Mutating a helical minibinder against NapF

An arginine on a helix of the target, with leucines close beside it, gave this site a charged landmark on an otherwise greasy patch. The target was the ferredoxin-type protein NapF from Gammaproteobacteria, and the binder was an 80-residue miniprotein. All structures and binding changes described here were computed, and none was measured.

Target sequence: MTENIDTNRRGFLSRLSKPVSSLTEQPEKTRRNAPRPPKAVDEALFLRLCDGCEECLCICPNRVIEVNDQTATLNLDYNECSLCDECTKVCASGALHSSQHSKINLRPDFSQSCNNYLQIDCQQCVLGCPQAAISVEDAERPVVNEEKCNGCGQCRSHCYLGAITMRFHS

Starting binder: GPDVDEYVRRFGASEEEARIARELQRRVEEAVRAGRNAIERIERLLDELLRKYRRRPFRDLQIVAWEYVMEVIAELEAQQ

This is the structural model for those sequences.
């Protein structure tokens, strides 16, 4: 039997990690039902793989992982994600997988308690963001670059006024 | 098009994982050639594989199988 290698067709198709939109299309990313730990696979697959084994909950050094309805969720109300990947390392089912980019579906929301609303110079959230996603201009609310933010919640932890909450962003 | 062997190479799959992925590809291709209810049949093949190997040490197999099947389904839908 000859391995049929049509170099024109097989080479072209095998080199594509994602086909051009006119040739093939991937399904749209499934909307998250809850904020998942970083490196969670697409929600549709995550729900099929995760069975609530709690290994990620047990290993998380910041204790920000909960298991609700037999699936892992993040709660950043009281601590942050340090992006350490320990949860991914212990996930045997592949629901959290090293092939995925670290992205959490939480974004900071700034309240009127923020010093910058009172014209008091404050850079705590800017300095606390490992992605450099937050800037403060003039007397305006801090501004978040949505492309750079990965939802880790470290800005919230650096805000000593409690002016930041992490809102679910599905 | 979709190429299970390419996805297996991306993840450095074991010989057993590669064999399972190739068998999935063979059965998916049969369903596509048969035409009738191809998407439904392919979804069933994926669900069977994910259930059978969910707790095995084959962490990469599930992702490879998922990506392959989703690409095939997208191609079938685009031909409509």
């Amino acid at each position: 039997m000859t391995e049929n290698i049509d170099t024109n067709r097989r080479g072209f198709l095998s080199r594509l990690s994602k086909p051009v939109s006119s040739l093939t299309e991937q399904p749209e990313k499934t909307r998250r039902n809850a904020p998942r730990p970083p490196k969670a696979v697409d929600e549709a697959l995550f729900l099929r793989l995760c069975d609530g084994c709690e290994e990620c909950l047990c290993i998380c050094p910041n204790r920000v992982i909960e298991v609700n309805d037999q699936t892992a969720t993040l709660n950043l109300d009281y601590n942050e994600c340090s992006l350490c990947d320990e949860c991914t390392k212990v996930c045997a089912s592949g629901a959290l997988h090293s092939s995925q980019h670290s992205k959490i579906n939480l974004r900071p929301d700034f309240s009127q308690s923020c010093n910058n609303y009172l014209q008091i110079d404050c850079q705590q959230c800017v300095l606390g963001c490992p992605q450099a996603a937050i800037s403060v201009e003039d007397a305006e609310r801090p501004v978040v670059n949505e492309e750079k933010c990965n939802g880790c919640g470290q800005c919230r932890s650096h805000c000593y006024l409690g002016a930041i909450t992490m809102r679910f962003h599905s | 098009g979709p190429d299970v062997d390419e996805y297996v190479r991306r993840f450095g799959a074991s010989e057993e994982e590669a064999r399972i992925a190739r068998e999935l590809q063979r059965r998916v291709e049969e369903a596509v050639r048969a035409g009738r209810n191809a998407i439904e049949r392919i979804e069933r093949l994926l669900d069977e594989l994910l259930r059978k190997y969910r707790r095995r040490p084959f962490r990469d197999l599930q992702i490879v199988a998922w990506e392959y099947v989703m690409e095939v389904i997208a191609e079938l839908e685009a031909q409509q």

That arginine, target R48, began in a salt bridge with binder D47, while binder L50 and W66 lay against both it and target L45. Binder helices 3 and 4 and the loop between them supplied the interface. The starting design was the first lead, and each mutant was compared with the current lead.

The first mutant, I to K at position 63, was predicted to destabilize the complex. From helix 4, the isoleucine had rested against target V41 and H97, and with lysine the binder could not be placed reliably. Putting a charge into that partly nonpolar spot was probably costly.

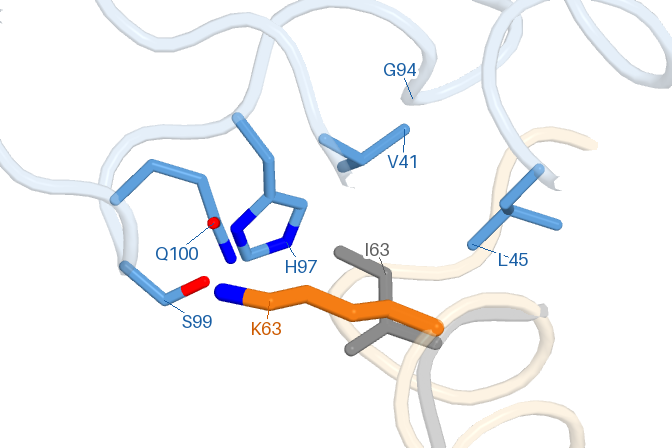
I to K at position 63 on the earlier pose, with the old side chain gray, the new one orange and target residues, including V41 and H97, blue. Dashes in these pictures mark polar contacts in a single prediction; a bond that most other predictions lack is treated as absent in the text.

Combining F to Y at position 11, D to H at position 47 and I to E at position 63 made predicted binding much weaker. Binder F11 had no steady partner, but D47 had paired with target R48 and I63 had covered target V41 and H97. No dependable pose emerged, and the cost of replacing the acid could not be separated from that of the other mutations.

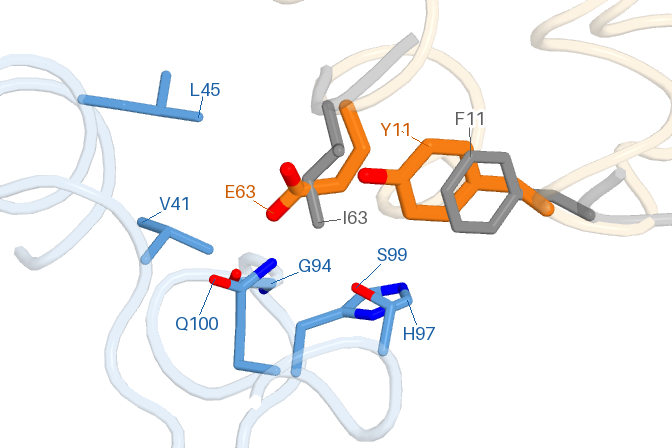
I to E at position 63 and F to Y at position 11, overlaid on the earlier pose near target V41, H97 and S99.

With I to T at position 63 alone, the modelled interaction got much weaker. The binder had no well-defined placement. Threonine is branched like isoleucine but smaller and polar, which suggested that the surface at target V41 and H97 needed nonpolar bulk.

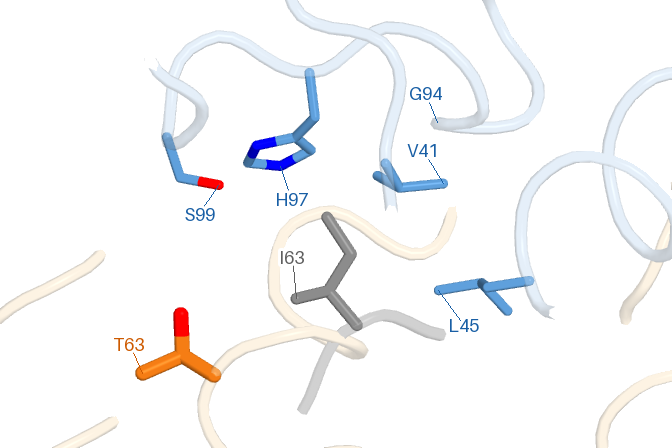
I to T at position 63, overlaid on the earlier pose beside target V41, L45 and H97.

Changing L to K at position 50 weakened predicted binding. This helix 3 leucine had leaned on target L45 and R48, and the mutant's pose was uncertain. A lysine there may have been repelled by the arginine.

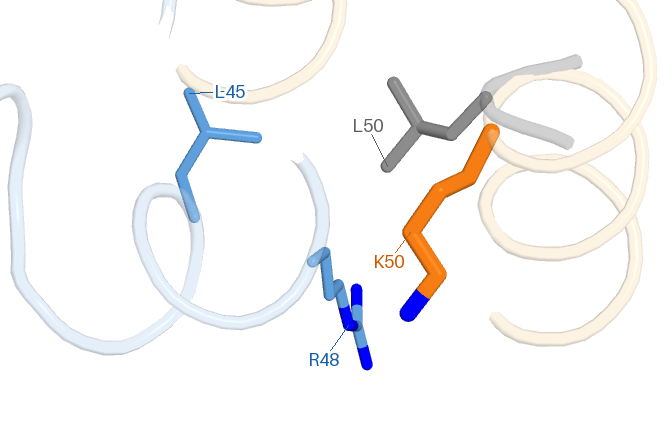
L to K at position 50, overlaid on the earlier pose beside target L45 and R48.

D to H at position 60 left predicted binding about the same. The helix 4 aspartate had hydrogen-bonded to target H97, whereas histidine bonded to the backbone of target K18 and touched target V20. Binder L24 and Q25 also met target F12 and R9, respectively. These different contacts brought no clear advantage, and the mutation was not kept.

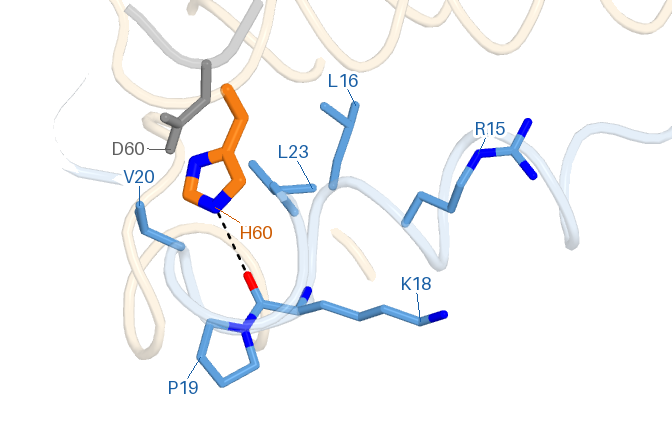
D to H at position 60 near target K18 and V20, with the old binder overlaid on the new pose.

The mutation R to N at position 59 was predicted to destabilize the complex. From the binder's loop, arginine had hydrogen-bonded to the backbone of target T88 and C91. The mutant had no trustworthy pose, perhaps because asparagine was too short to span that gap.

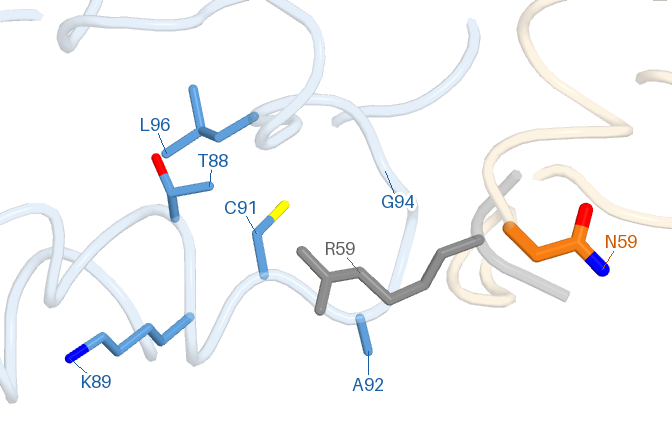
R to N at position 59, overlaid on the earlier pose near target T88, K89 and C91.

A mutant carrying I to N at position 63, M to W at position 70 and A to Y at position 74 had weaker predicted binding. Of these helix 4 residues only I63 had made steady contact, and the mutant's placement was unresolved. Losing the isoleucine was a plausible cause, although the new aromatic residues were not tested separately.

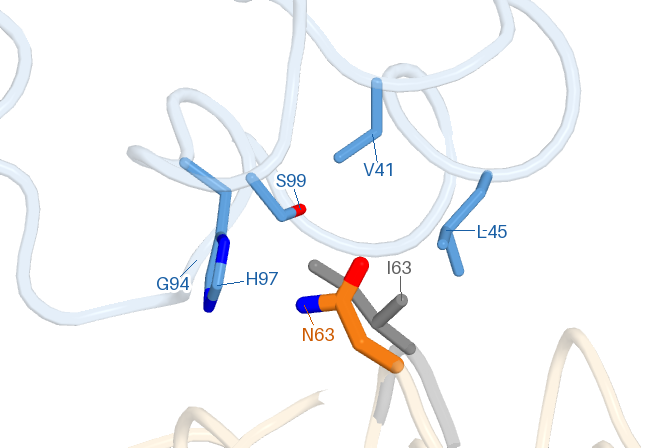
I to N at position 63, overlaid on the earlier pose near target V41, L45 and H97.

L to N at position 50 made predicted binding much stronger, and this mutant became the current lead. Asparagine traded the leucine's packing against target L45 and R48 for a hydrogen bond to that arginine. The pose shifted: binder E43 reached target L13, binder R56 met target A92 through packing and a backbone-to-backbone hydrogen bond, and binder I63 left target V41. Unlike lysine, a neutral amide can accept a hydrogen bond from arginine, though the shift itself may also have contributed.

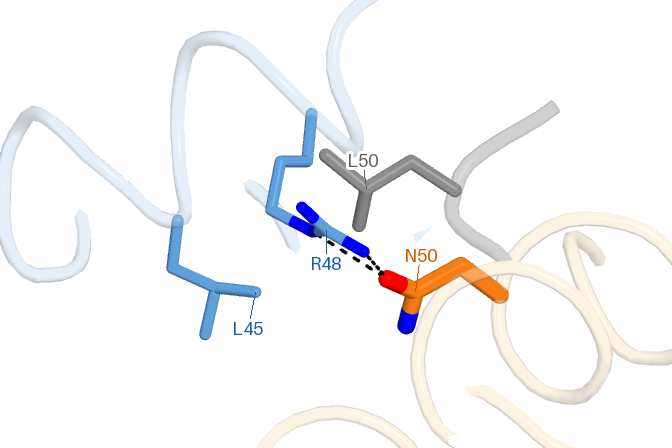
L to N at position 50 beside target L45 and R48.

On that lead, Q to G at position 62 was predicted to destabilize the complex greatly. The helix 4 glutamine had lain against target L49, and without it no reliable pose was found. Lost packing or a looser helix may have been responsible in this background.

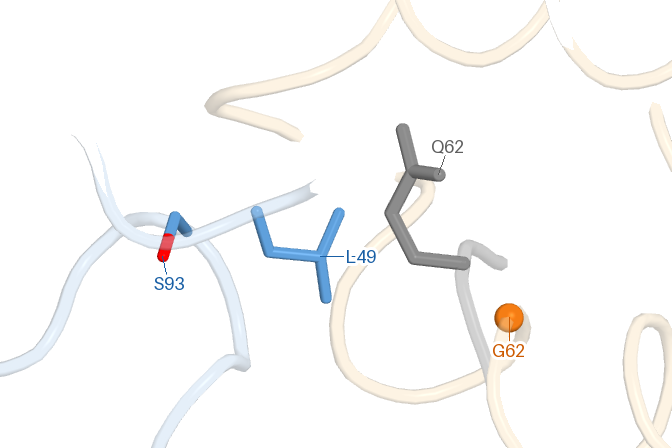
Q to G at position 62, overlaid on the earlier pose near target L49 and S93.

Together, V to I at position 4, N to L at position 50 and P to G at position 57 strengthened the modelled interaction, and all were carried forward. Binder position 4 still had no steady contact, G57 only grazed target A92, and the restored L50 again lay against target L45 and R48. As the pose shifted, binder R54 exchanged a hydrogen bond to the backbone of target L49 for packing on that residue. Binder R59 gained a bond to the backbone of target K89, while binder R56 lost its hold on target A92. Glycine may have let the loop settle differently, but no single mutation could be credited.

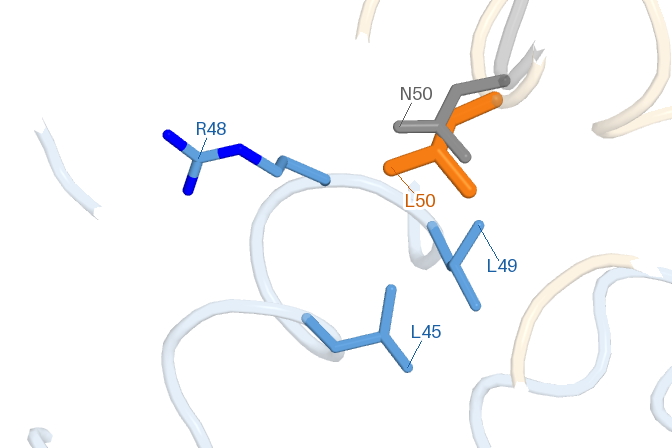
N to L at position 50 beside target L45, R48 and L49.

Q to G at position 62, made on this new lead, was predicted to stabilize the complex and was kept. Where glutamine had pressed on target L49, glycine only brushed target L45 and L49. Binder R55 added packing against target D51, and binder R59 lost its bond to the backbone of target T88. The same mutation had thus gone both ways. Removing the side chain may have suited the shifted pose, but the contacts did not fully explain the reversal.

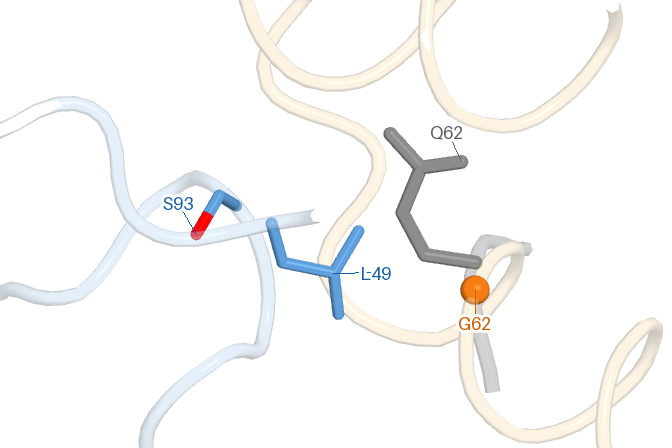
Q to G at position 62 near target L49 and S93.

Reverting I to V at position 4 left the modelled interaction essentially unchanged, so the lead retained I4. Neither side chain on helix 1 made steady contact with the target, suggesting that this position had added little to the earlier triple mutant.

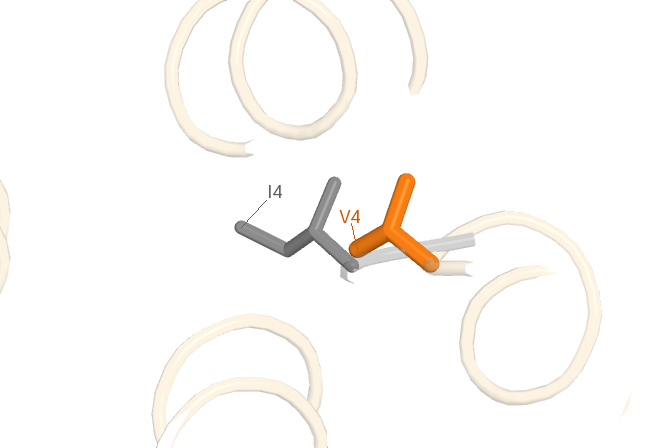
I to V at position 4, with no target residue near enough to be drawn.

With I to S at position 39, R to H at position 55 and D to E at position 60, predicted binding stayed level and the lead stood. Position 39 was out of steady contact. Binder H55 replaced the salt bridge to target D51 with a hydrogen bond, and E60 kept the bond to target H97 while adding packing. Both target residues still had polar partners, which may explain the tolerance.

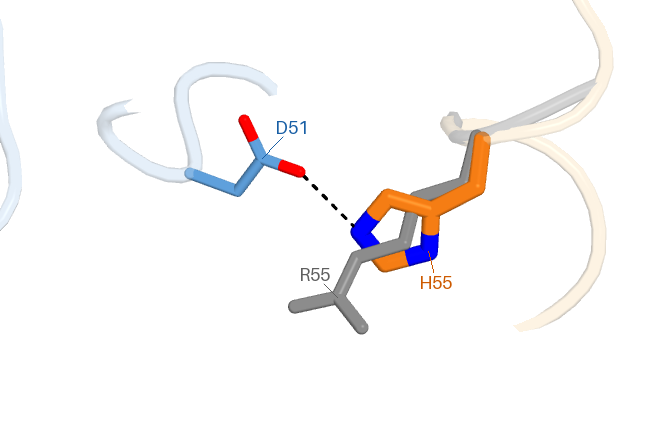
R to H at position 55 beside target D51.

E to L at position 67 was predicted neither to stabilize nor to destabilize the complex, and was not adopted. Neither residue at this helix 4 position engaged the target steadily. The pose shifted and binder L50 picked up target L49, without evident benefit.

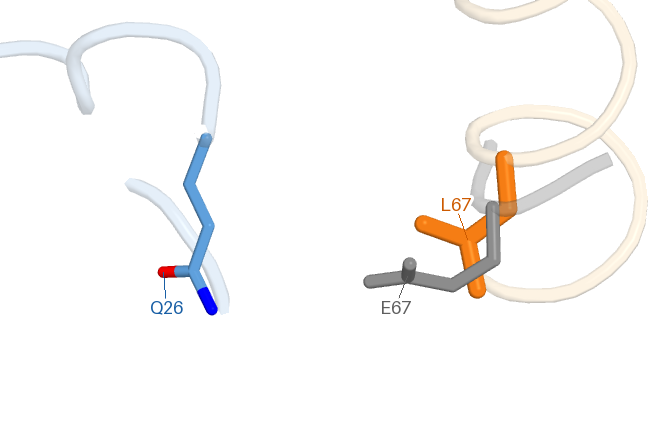
E to L at position 67 near target Q26.

The mutant with F to Y at position 11, E to Y at position 43 and R to E at position 54 roughly matched the current lead in predicted binding and did not replace it. Binder Y11 kept the contact F11 had by then made with target S99, but not the one with H97. Binder Y43 gave up target L13 and only skimmed target R48, and E54 lost the arginine's contacts with the target R48 backbone and L49. In the shifted pose, binder L50 left target L45 and binder M70 left target F12. The contacts did not explain why these losses cost so little.

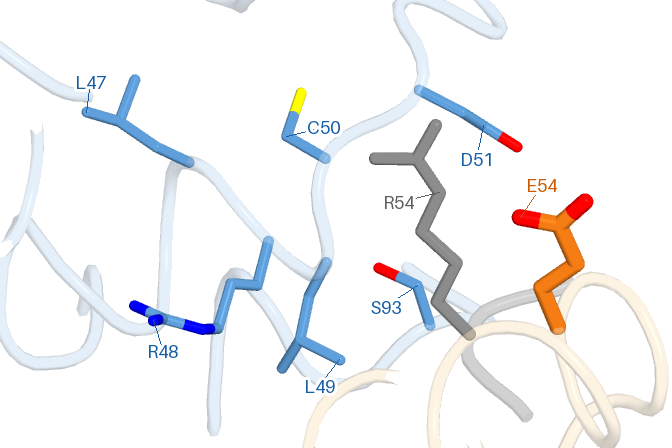
R to E at position 54 near target R48, L49 and D51.

R to K at position 54 made no clear difference to the modelled interaction and was set aside. Lysine preserved the hydrogen bond from helix 3 to the backbone of target R48, and lay against target D51 instead of L49. With a shift in pose, binder R59 regained the backbone of target T88. One long, flexible donor apparently stood in for another.

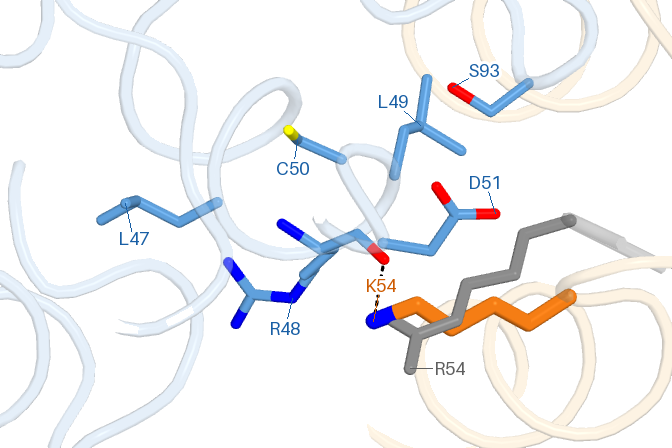
R to K at position 54 near target R48, L49 and D51.

After R to K at position 59, D to N at position 60 and E to R at position 75, predicted binding was similar, and the lead was retained. Binder K59 held the backbone of target K89 and still touched target A92, but lost the bond to target C91. Binder N60 kept the hydrogen bond to target H97, suggesting that it did not require a negative charge. Position 75 had no steady partner either way.

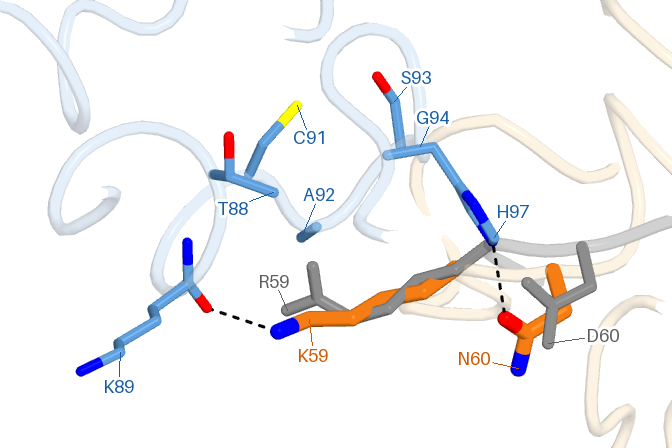
R to K at position 59 and D to N at position 60 near target K89, C91, A92 and H97.

R to Y at position 55, I to N at position 63 and A to V at position 74 together made the modelled interaction much weaker. The binder took a different pose, in which Y55 had no steady contact in place of the salt bridge to target D51. Binder N63 touched target Q100 and hydrogen-bonded to target H101, whereas isoleucine had covered target L45 and H97. Binder V74 newly met target R48 and L49. The result fitted the other losses of I63, without isolating that mutation.

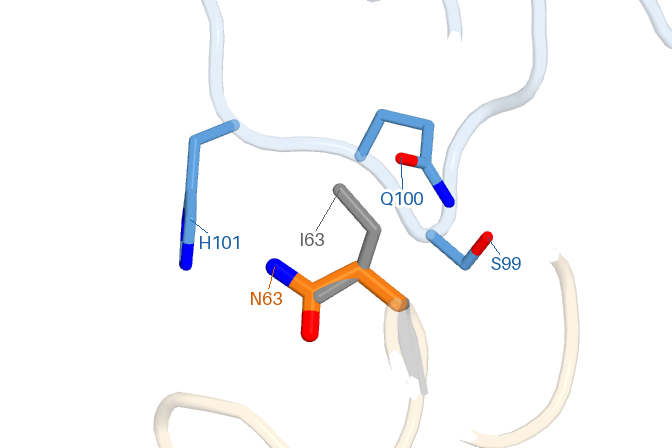
I to N at position 63 near target S99, Q100 and H101, with the old binder overlaid on the new pose.

The best design was the lead established by the second test of glycine at position 62, and its predicted binding was much stronger than that of the start. Its net mutations were V to I at position 4, P to G at position 57 and Q to G at position 62.

Final binder: GPDIDEYVRRFGASEEEARIARELQRRVEEAVRAGRNAIERIERLLDELLRKYRRRGFRDLGIVAWEYVMEVIAELEAQQ

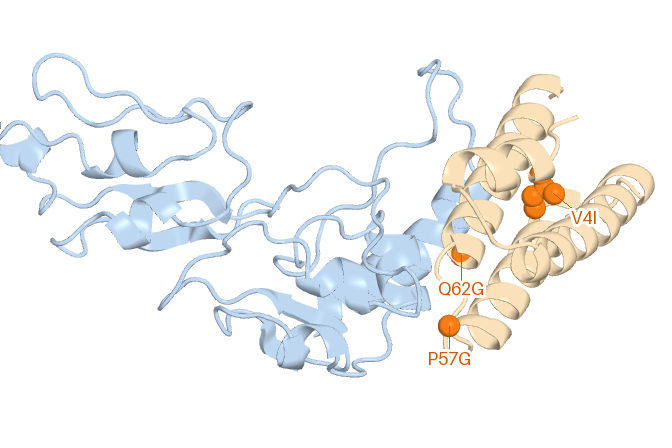
The final complex, with the target pale blue, the binder pale orange and side chains that differ from the start as orange spheres.

The predictions favored a nonpolar core edged with polar contacts. In the confidently modelled final interface, binder L50, I63 and W66 gathered around target L45, while binder L46, W66 and M70 covered target F12. Target R48 was flanked by binder L50 and W66 and paired with D47, although W66 was never mutated and D47 never alone. At the rim, the models accommodated a long, positive side chain at position 59 for the target backbone near K89, a hydrogen-bonding partner at 55 for target D51, and an acid or amide at 60 for target H97. Positions 11, 43 and 54 tolerated the changes tried.

The predictions most consistently favored keeping isoleucine at position 63, where every mutant with a polar or charged replacement fared worse. Position 50 accepted leucine or asparagine, and glycine at 62 helped only in the background containing L50 and G57. The changes to avoid, by these predictions, were polarity at 63, lysine at 50 beside the target's arginine, and shortening 59 to asparagine.